User: An arginine sits on a helix of my target, a DUF977 family protein from the Klebsiella/Raoultella group. I want to compare variants of an antibody Fv against the surface around it.

Target: MAKRTQLQKVRDVRRIIDFVKEHGRITTVQVAKMTGLSIKTARLDMQVAQRTGEIVRYGRLGLFRDLRATIDFDLANYDGRKNVGGCVENCMVEEAQM

Starting Fv: VH: QVQLVQSGAEVKKPGASVKVSCKASGYDFANYNINWMRQAPGQGLEWMGWILALFGTTKYADKFQGRVTFTLDTSISTAYMELSRLRSDDTAVYYCARADDETQGLAYWGQGTLVTVSS VL: DVVMTQSPLSLPVTLGQPASISCRSSQSFLEGMLSTYLHWYLQKPGQSPQLLIYKASNRASGVPDRFSGSGSGTDFTLKISRVEAEDVGVYYCMQNLLPPYTFGQGTKLEIK

Predicted structure:
């Protein structure tokens, strides 16, 4: 696998941040699919994205737009568990190795 | 092994500026923030802000906004903190530090740089 | 700003006895959020601060197991089960969840 230039790394990290701002959340698997990066490199880029201060990390659940987004995620997950008729609780994918 | 080595002590007069360097080694300089803290004699630690080398972006604590500037020389993996319009209450030890991936805490600290501001 | 308030600010302890330091944040966050970004540092006399406990409860590399951290929400505690002479210094809690990152005022631990 060829090494990325610094410019390409900046673009990939910016893509992560923009995705989180638009969609509220991103996981390592999503970053890897979006960028074509390995899981290891995707995780490292997510740490750089976190270090910009534009987004926040919520444990193993990934990167979120802000603290409010983590609250909304928990409320939606809690309501889903109360009203579960399918796999809602088990469909919530935990962020691996973050 | 990660090391942060700071420039030596400085004595300045009120109204002057000071520029402290922090040379990093043992890691990919682009990937991490360099955080700057200070500690007045006999007092607690105070965060001043950070610079992220990859983007050249900065975050300054409001208290220092307008007086502090963080810069880089990436060719020598060095961060700089410049504080202008010095006052006697800027006398402190200034530290650079980097967080660790696993811990997310400030695991690596420079040795500190004493800046004394006296008339 | 998130204000971190430590108690006590001065802690004289007899060698071999336990010590406990509290740290309280001015803001409430989701369970696990602040504790993920809550760290403890020890600054021994004449030295740079060193990371002691990270993410509220995890010992940094090389830190003896007599040190432990706990807490959640807004209240966090550092405990030393048996104070030794080498534990003298100033202890700081610190949050790096929200800029400006903030330290507690420090707790000076001394052997009496």
């Amino acid at each position: 696998m060829a090494k990325r230039t610094q410019l390409q790394k900046v673009r990939d990290v910016r893509r992560i941040i923009d995705f989180v701002k638009e969609h509220g959340r991103i996981t390592t698997v999503q970053v890897a699919k979006m960028t074509g990066l390995s899981i290891k490199t995707a995780r490292l880029d997510m740490q750089v994205a976190q270090r910009t201060g534009e987004i926040v990390r919520y444990g193993r659940l990934g990167l979120f737009r802000d603290l409010r987004a983590t609250i909304d995620f928990d409320l939606a997950n809690y309501d889903g568990r109360k009203n579960v008729g399918g796999c809602v609780e088990n469909c919530m994918v935990e962020e691996a190795q973050m | 092994q990660v090391q942060l080595v700071q420039s030596g002590a400085e004595v300045k007069k009120p109204g002057a500026s000071v520029k402290v360097s922090c040379k990093a080694s043992g890691y990919d300089f682009a990937n991490y923030n360099i955080n700057w803290m200070r500690q007045a004699p006999g007092q607690g630690l105070e965060w001043m802000g950070w610079i992220l080398a990859l983007f050249g972006t900065t975050k300054y604590a409001d208290k220092f906004q307008g007086r502090v500037t963080f810069t880089l020389d990436t060719s020598i993996s060095t961060a700089y903190m410049e504080l202008s319009r010095l006052r006697s209450d800027d006398t402190a030890v200034y530290y650079c530090a980097r967080a660790d991936d696993e811990t997310q805490g400030l695991a690596y600290w420079g040795q500190g740089t004493l800046v004394t501001v006296s008339s | 700003d998130v204000v971190m308030t430590q108690s006590p600010l001065s802690l004289p302890v007899t060698l071999g006895q336990p010590a406990s330091i509290s740290c309280r944040s001015s803001q409430s966050f989701l369970e696990g959020m602040l504790s993920t970004y809550l760290h403890w540092y020890l600054q021994k006399p004449g030295q740079s601060p060193q990371l002691l406990i990270y993410k509220a409860s995890n010992r940094a590399s090389g830190v003896p197991d007599r040190f432990s951290g706990s807490g959640s929400g807004t209240d966090f505690t550092l405990k030393i089960s048996r104070v030794e002479a080498e534990d003298v210094g100033v202890y700081y809690c610190m949050q790096n969840l929200l800029p400006p990152y903030t330290f507690g005022q420090g707790t000076k631990l001394e052997i009496k």

What are the comparisons based on?

Expert: Both the complexes and the effects of each swap on binding are computed, with nothing measured. Each variant is compared with the reference, meaning the best design so far. Antibody residues are marked heavy or light and numbered sequentially along each chain.

User: The starting Fv has no reliable placement, so the contacts of light Met33 in CDR-L1 are unknown. Does M33I undermine whatever the reference does well?

Expert: No, it is predicted to build on it, and this variant becomes the reference. Light Ile33 rests against target Tyr58 and Leu67. A stiffer, branched hydrocarbon may settle against these nonpolar side chains more readily than flexible methionine.

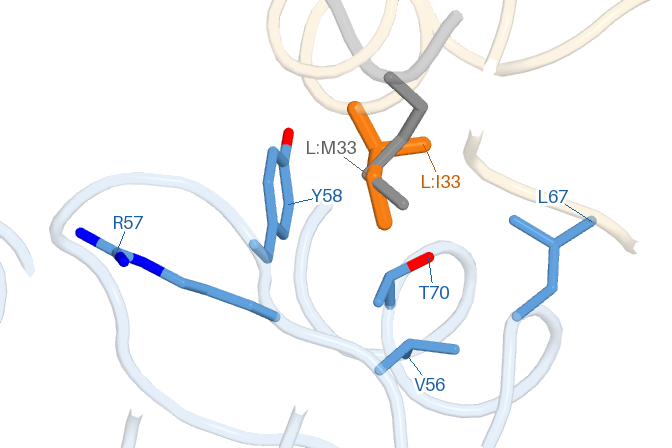
Light M33I is shown with the old side chain in gray, the new one in orange, and target residues including Tyr58 and Leu67 in blue. These views use one predicted model apiece and draw its polar contacts as dashes; the text follows the consensus of the predictions, so the two can differ.

User: Light Leu30, in the same loop, lies against target Ile71 and Asp74. True or false: relative to the reference, L30I would favor binding.

Expert: False; it is predicted to disfavor binding. The complex loses its dependable arrangement, so no new contacts can be read. Branching next to the backbone may disturb the loop.

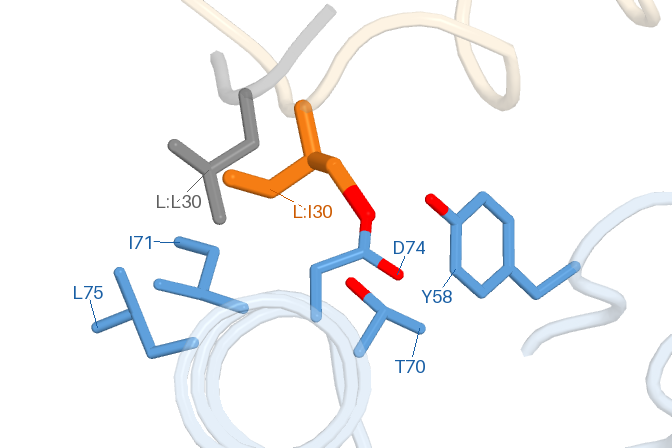
Light L30I is shown near target Ile71 and Asp74.

User: Heavy Phe55 in CDR-H2 covers target Val10, Val13 and Thr52. So if I introduce F55E, does binding go down?

Expert: Yes, predicted binding drops sharply, and the Fv's position becomes uncertain. A carboxylate facing the valines would probably give up water without finding a compensating partner.

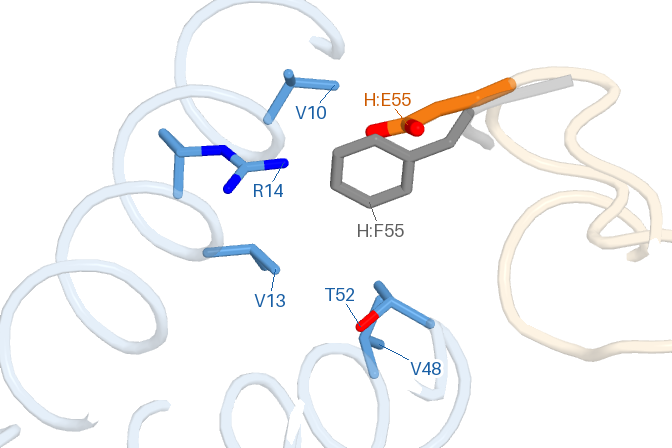
Heavy F55E is overlaid on the earlier pose beside target Val10, Val13 and Thr52.

User: Heavy Trp50, also in CDR-H2, leans on target Thr52. Does W50Y reduce affinity?

Expert: Yes, modelled affinity decreases greatly. No trustworthy complex emerges, but tyrosine's smaller ring may fail to fill the space the indole occupies.

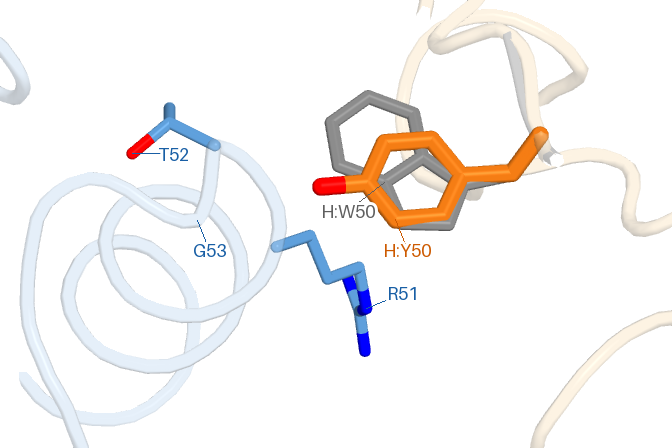
Heavy W50Y is overlaid on the earlier pose near target Arg51, Thr52 and Gly53.

User: Back at heavy Phe55, on target Val10, Val13 and Thr52, does F55I undermine what the reference does well?

Expert: No, it keeps pace in the predictions, and the reference retains phenylalanine. Heavy Ile55 reaches only target Val10, while light Leu30 trades target Ile71 and Asp74 for Leu67. Set beside the glutamate result, this suggests that nonpolar character matters more here than a ring.

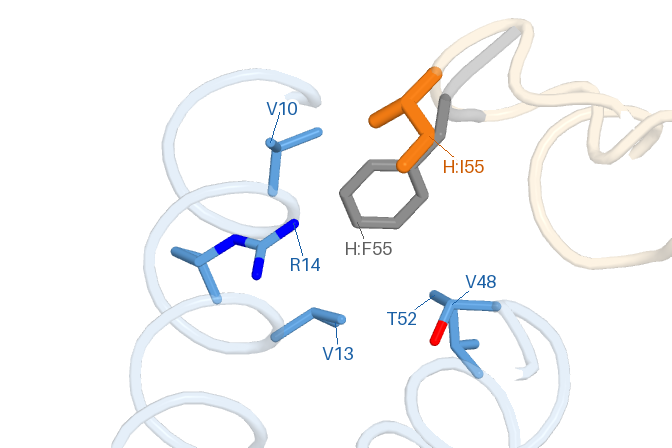
Heavy F55I is shown with target Val10, Val13 and Thr52.

User: Light Gly32 in CDR-L1 just grazes target Tyr58. True or false: G32R would favor binding.

Expert: True, as predicted, and G32R joins M33I in the reference. Light Arg32 forms a hydrogen bond to target Tyr58 and a salt bridge with Asp74. Its long, positive side chain probably helps by reaching partners that glycine cannot.

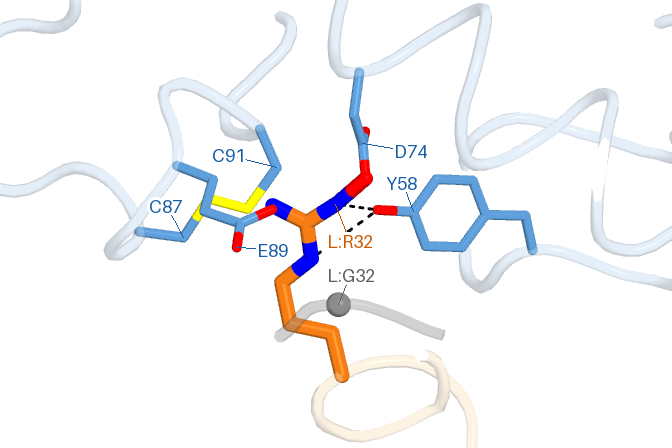
Light G32R is shown with target Tyr58 and Asp74.

User: Heavy Asn33 in CDR-H1 hydrogen-bonds to the backbone of target Arg51, that helical arginine. If I introduce N33F, does binding go down?

Expert: Yes, it is expected to fall steeply, with no credible docking left. Phenylalanine's side chain cannot supply that hydrogen bond and may crowd the helix.

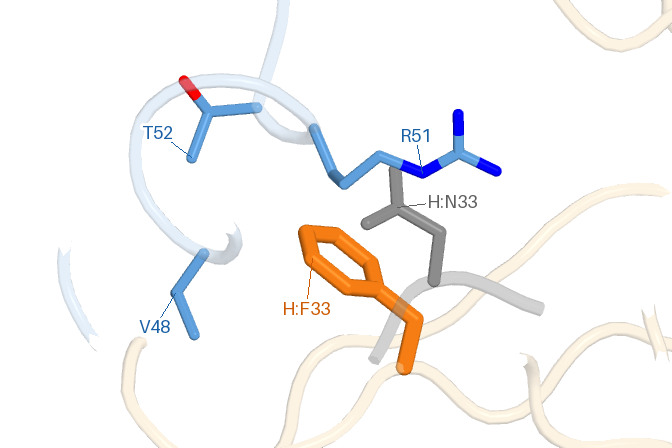
Heavy N33F is shown near target Val48, Arg51 and Thr52.

User: Does heavy N33W, replacing the same partner of the target Arg51 backbone, reduce affinity?

Expert: Yes, computed affinity decreases greatly, and the placement is again unresolved. Tryptophan can donate a hydrogen bond, but from a much larger frame. Both aromatic swaps suggest that this position needs a compact polar group.

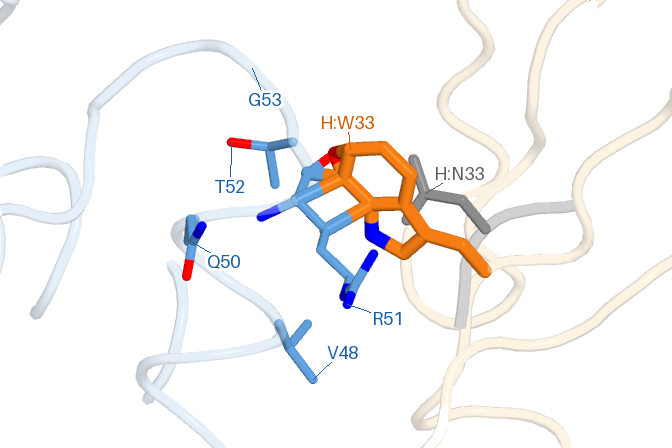
Heavy N33W is shown near target Gln50, Arg51 and Thr52.

User: Light Thr36 in CDR-L1 makes no consistent contact with the target. Does T36L undermine the reference's strengths?

Expert: No, it builds on them with a large predicted gain and is carried forward. Light Leu36 meets target Tyr58 and Gly86, and the Fv shifts. Heavy Asp28 loses its salt bridge with target Lys9, and light Arg32 loses its hydrogen bond to target Tyr58. The added nonpolar packing and new seating apparently outweigh those losses.

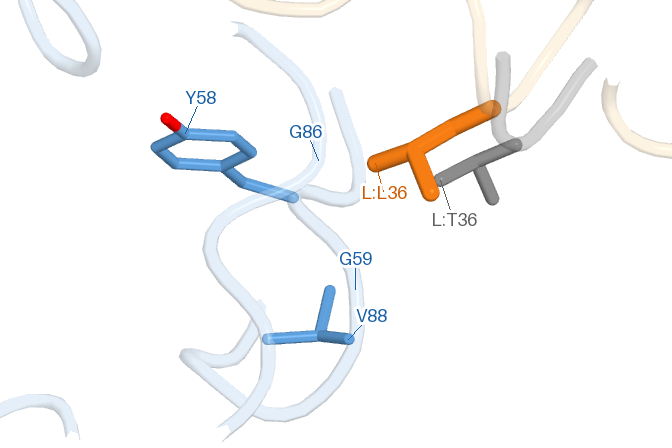
Light T36L is shown with target Tyr58, Gly59, Gly86 and Val88.

User: Light Phe29 in CDR-L1 sits against target Leu67. True or false: F29V would favor binding.

Expert: False; predicted binding is essentially unaffected, so the reference stands. Light Val29 only brushes target Leu67 and Ile71, and light Ile33 also loses its hold on that leucine. The ring's packing seems dispensable.

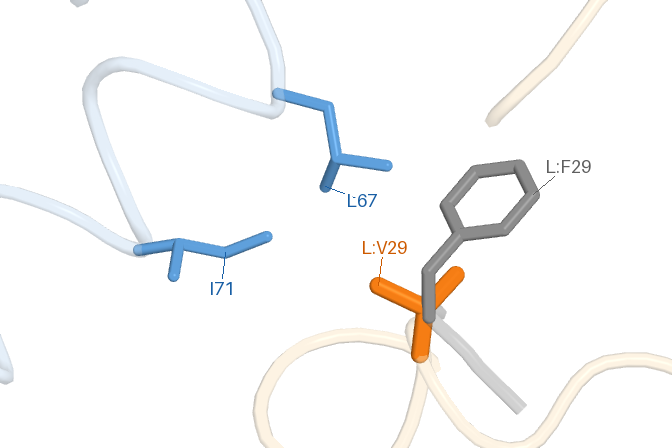
Light F29V is shown with target Leu67 and Ile71.

User: Light Leu30 now makes only glancing contact with target Leu67. So if I introduce L30G, does binding go down?

Expert: No, predicted binding goes up, and the reference takes on L30G. Light Gly30 has no lasting target contact, but light Ile33 now reaches target Thr70. Glycine may let the loop settle more closely, whereas the earlier isoleucine may have restricted it.

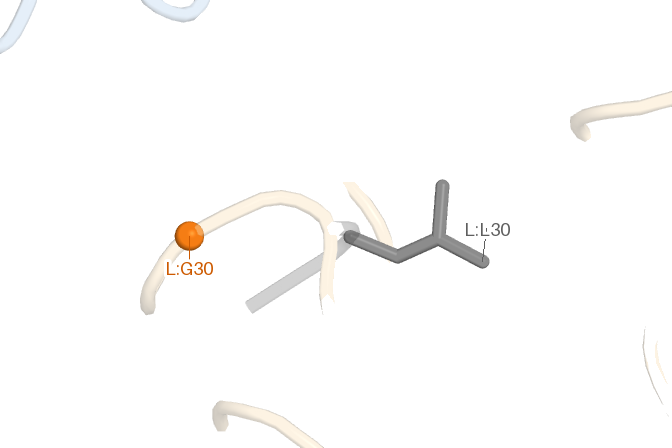
Light L30G is shown with the old binder overlaid on the new pose and no target residue near enough to draw.

User: Light Leu36 presses on target Tyr58. Does L36G reduce affinity?

Expert: Yes, predicted affinity decreases sharply. Glycine keeps no regular contact with the target, and new packing between light Tyr37 and target Arg57 does not compensate. With threonine also far behind leucine, this position appears to need enough hydrocarbon to reach target Tyr58.

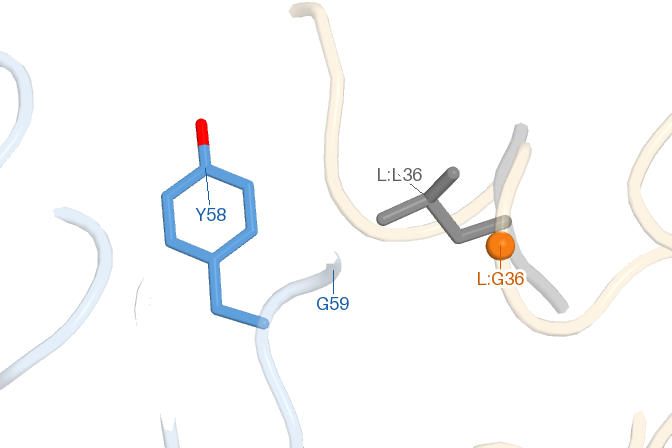
Light L36G is shown with target Tyr58 and Gly59.

User: Light Leu97 in CDR-L3 nestles against target Leu67. Does L97Y undermine what the reference does well?

Expert: Yes, it severely undermines predicted binding. Light Tyr97 touches target Val56 instead, and light Ile33 loses target Tyr58 and Thr70. The larger ring probably unsettles the neighboring CDR-L1 packing.

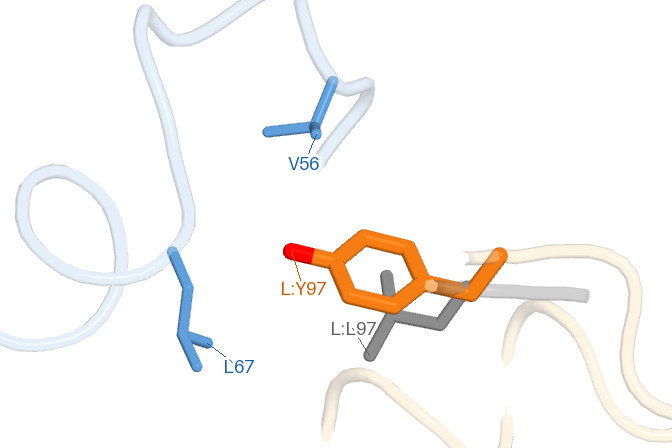
Light L97Y is shown with target Val56 and Leu67.

User: Heavy Tyr32 in CDR-H1 lies along target Arg51. True or false: Y32E would favor binding.

Expert: False; computed binding stays about level, and the swap is not kept. Heavy Glu32 still lies along target Arg51, adding a salt bridge to it and a hydrogen bond to target Gln47. However, heavy Asn31 loses its backbone hydrogen bond to that arginine, and heavy Asp101 moves its salt bridge from target Arg51 to Arg57. The gains and losses plausibly cancel.

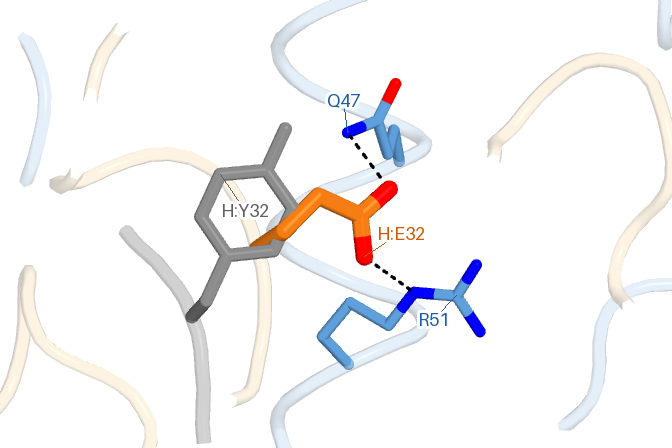
Heavy Y32E is shown with target Gln47 and Arg51.

User: Heavy Asn31, next door, hydrogen-bonds to target Lys9 and, through its own backbone, to target Arg51. If I introduce N31D, does binding go down?

Expert: No, it is predicted to hold steady, leaving the reference unchanged. Heavy Asp31 keeps the backbone bond and forms a salt bridge with target Lys9. The cost of drawing charges out of water may offset their attraction.

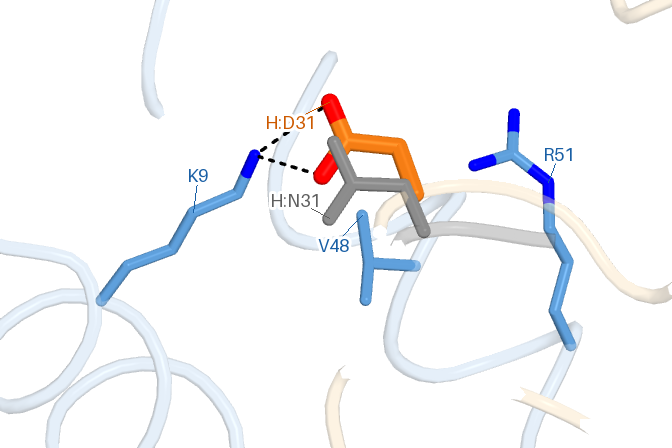
Heavy N31D is shown with target Lys9, Val48 and Arg51.

User: Returning to light Leu97 and its contact with target Leu67, does L97D reduce affinity?

Expert: Yes, expected affinity decreases greatly, and the Fv cannot be placed reliably. A charge probably suits this nonpolar spot poorly. Together with the tyrosine result, this points to a need for a medium-sized aliphatic side chain.

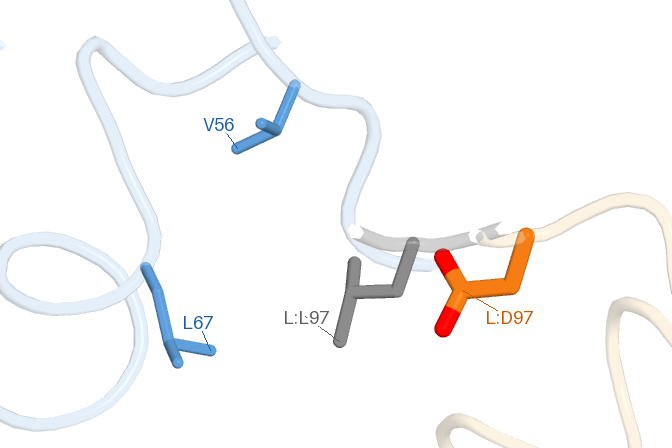
Light L97D is shown near target Val56 and Leu67.

User: Light Tyr37 in CDR-L1 hydrogen-bonds to target Gln50 and the backbone of target Arg57. Does Y37N undermine the reference's fit?

Expert: Yes, predicted binding weakens. Light Asn37 makes no stable target contact, probably because it is too short. Light Ile33 also loses target Leu67, and although heavy Gln104 gains packing and a hydrogen bond with target Arg57, that falls short of compensating.

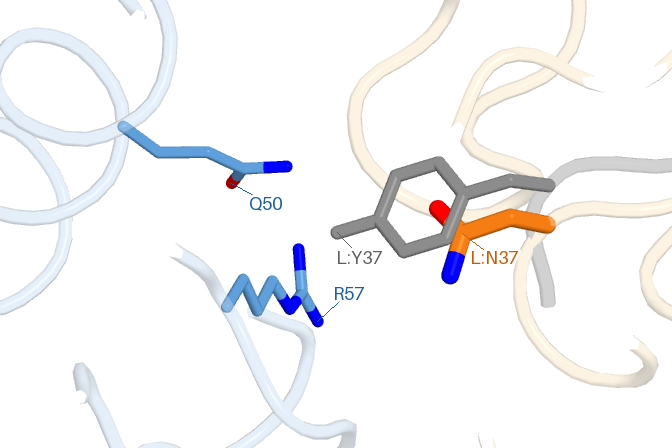
Light Y37N is shown with target Gln50 and Arg57.

User: Heavy Gln104 in CDR-H3 hydrogen-bonds to target Gln50. True or false: Q104E would favor binding.

Expert: False; modelled binding is about the same, so glutamine stays. Heavy Glu104 preserves the bond, suggesting that either an amide or a carboxylate serves. The heavy Asp101 backbone gains a hydrogen bond to target Gln47, while light Ile33 parts from target Leu67.

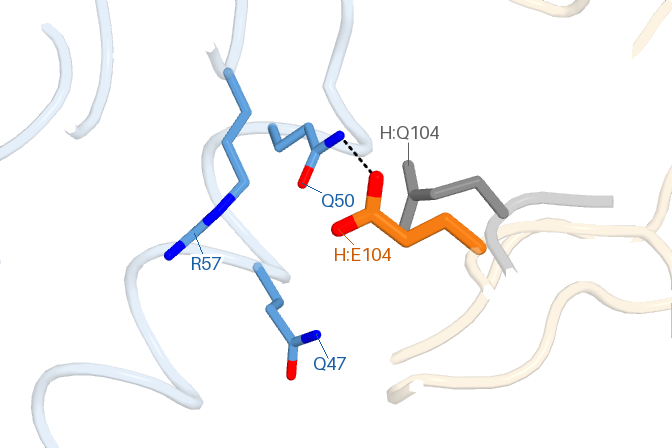
Heavy Q104E is shown with target Gln47, Gln50 and Arg57.

User: Which variant ranks highest overall?

Expert: It is light L30G/G32R/M33I/T36L, with the heavy chain unchanged. Its predicted binding is far better than the starting Fv's, and its interface is modelled with confidence.

Final Fv: VH: QVQLVQSGAEVKKPGASVKVSCKASGYDFANYNINWMRQAPGQGLEWMGWILALFGTTKYADKFQGRVTFTLDTSISTAYMELSRLRSDDTAVYYCARADDETQGLAYWGQGTLVTVSS VL: DVVMTQSPLSLPVTLGQPASISCRSSQSFGERILSLYLHWYLQKPGQSPQLLIYKASNRASGVPDRFSGSGSGTDFTLKISRVEAEDVGVYYCMQNLLPPYTFGQGTKLEIK

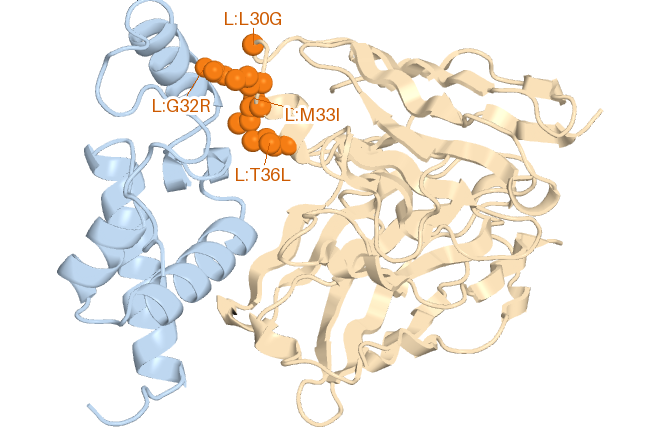
The whole final complex is shown with the target in pale blue, the binder in pale orange, and side chains that differ from the start as orange spheres.

User: What does this target want from a binder?

Expert: The predictions favor nonpolar cover over target Tyr58, on a strand, and Leu67, on a helix. Light Leu36 meets the first, light Leu97 and Leu98 meet the second, and light Ile33 spans both. Light Arg32 is favored over glycine, though it ends up resting on target Tyr58 and Val88 without its initial polar bonds. Light Gly30 seems to help through loop shape, while light Tyr37 supplies the reach to bond with target Gln50 and the Arg57 backbone.

Around target Arg51 and Thr52, the predictions favor compact, polar heavy Asn33 and the broad ring of heavy Trp50, with heavy Asp101 pairing with the arginine. The patch at target Val10 calls for a nonpolar residue at heavy position 55, either phenylalanine or isoleucine.

They disfavor acidic side chains at heavy 55 and light 97, aromatic bulk at heavy 33 and light 97, isoleucine at light 30, and smaller residues at heavy 50, light 36 and light 37. Added negative charge at heavy 31, 32 or 104 is tolerated but brings no predicted gain, even where it creates a salt bridge.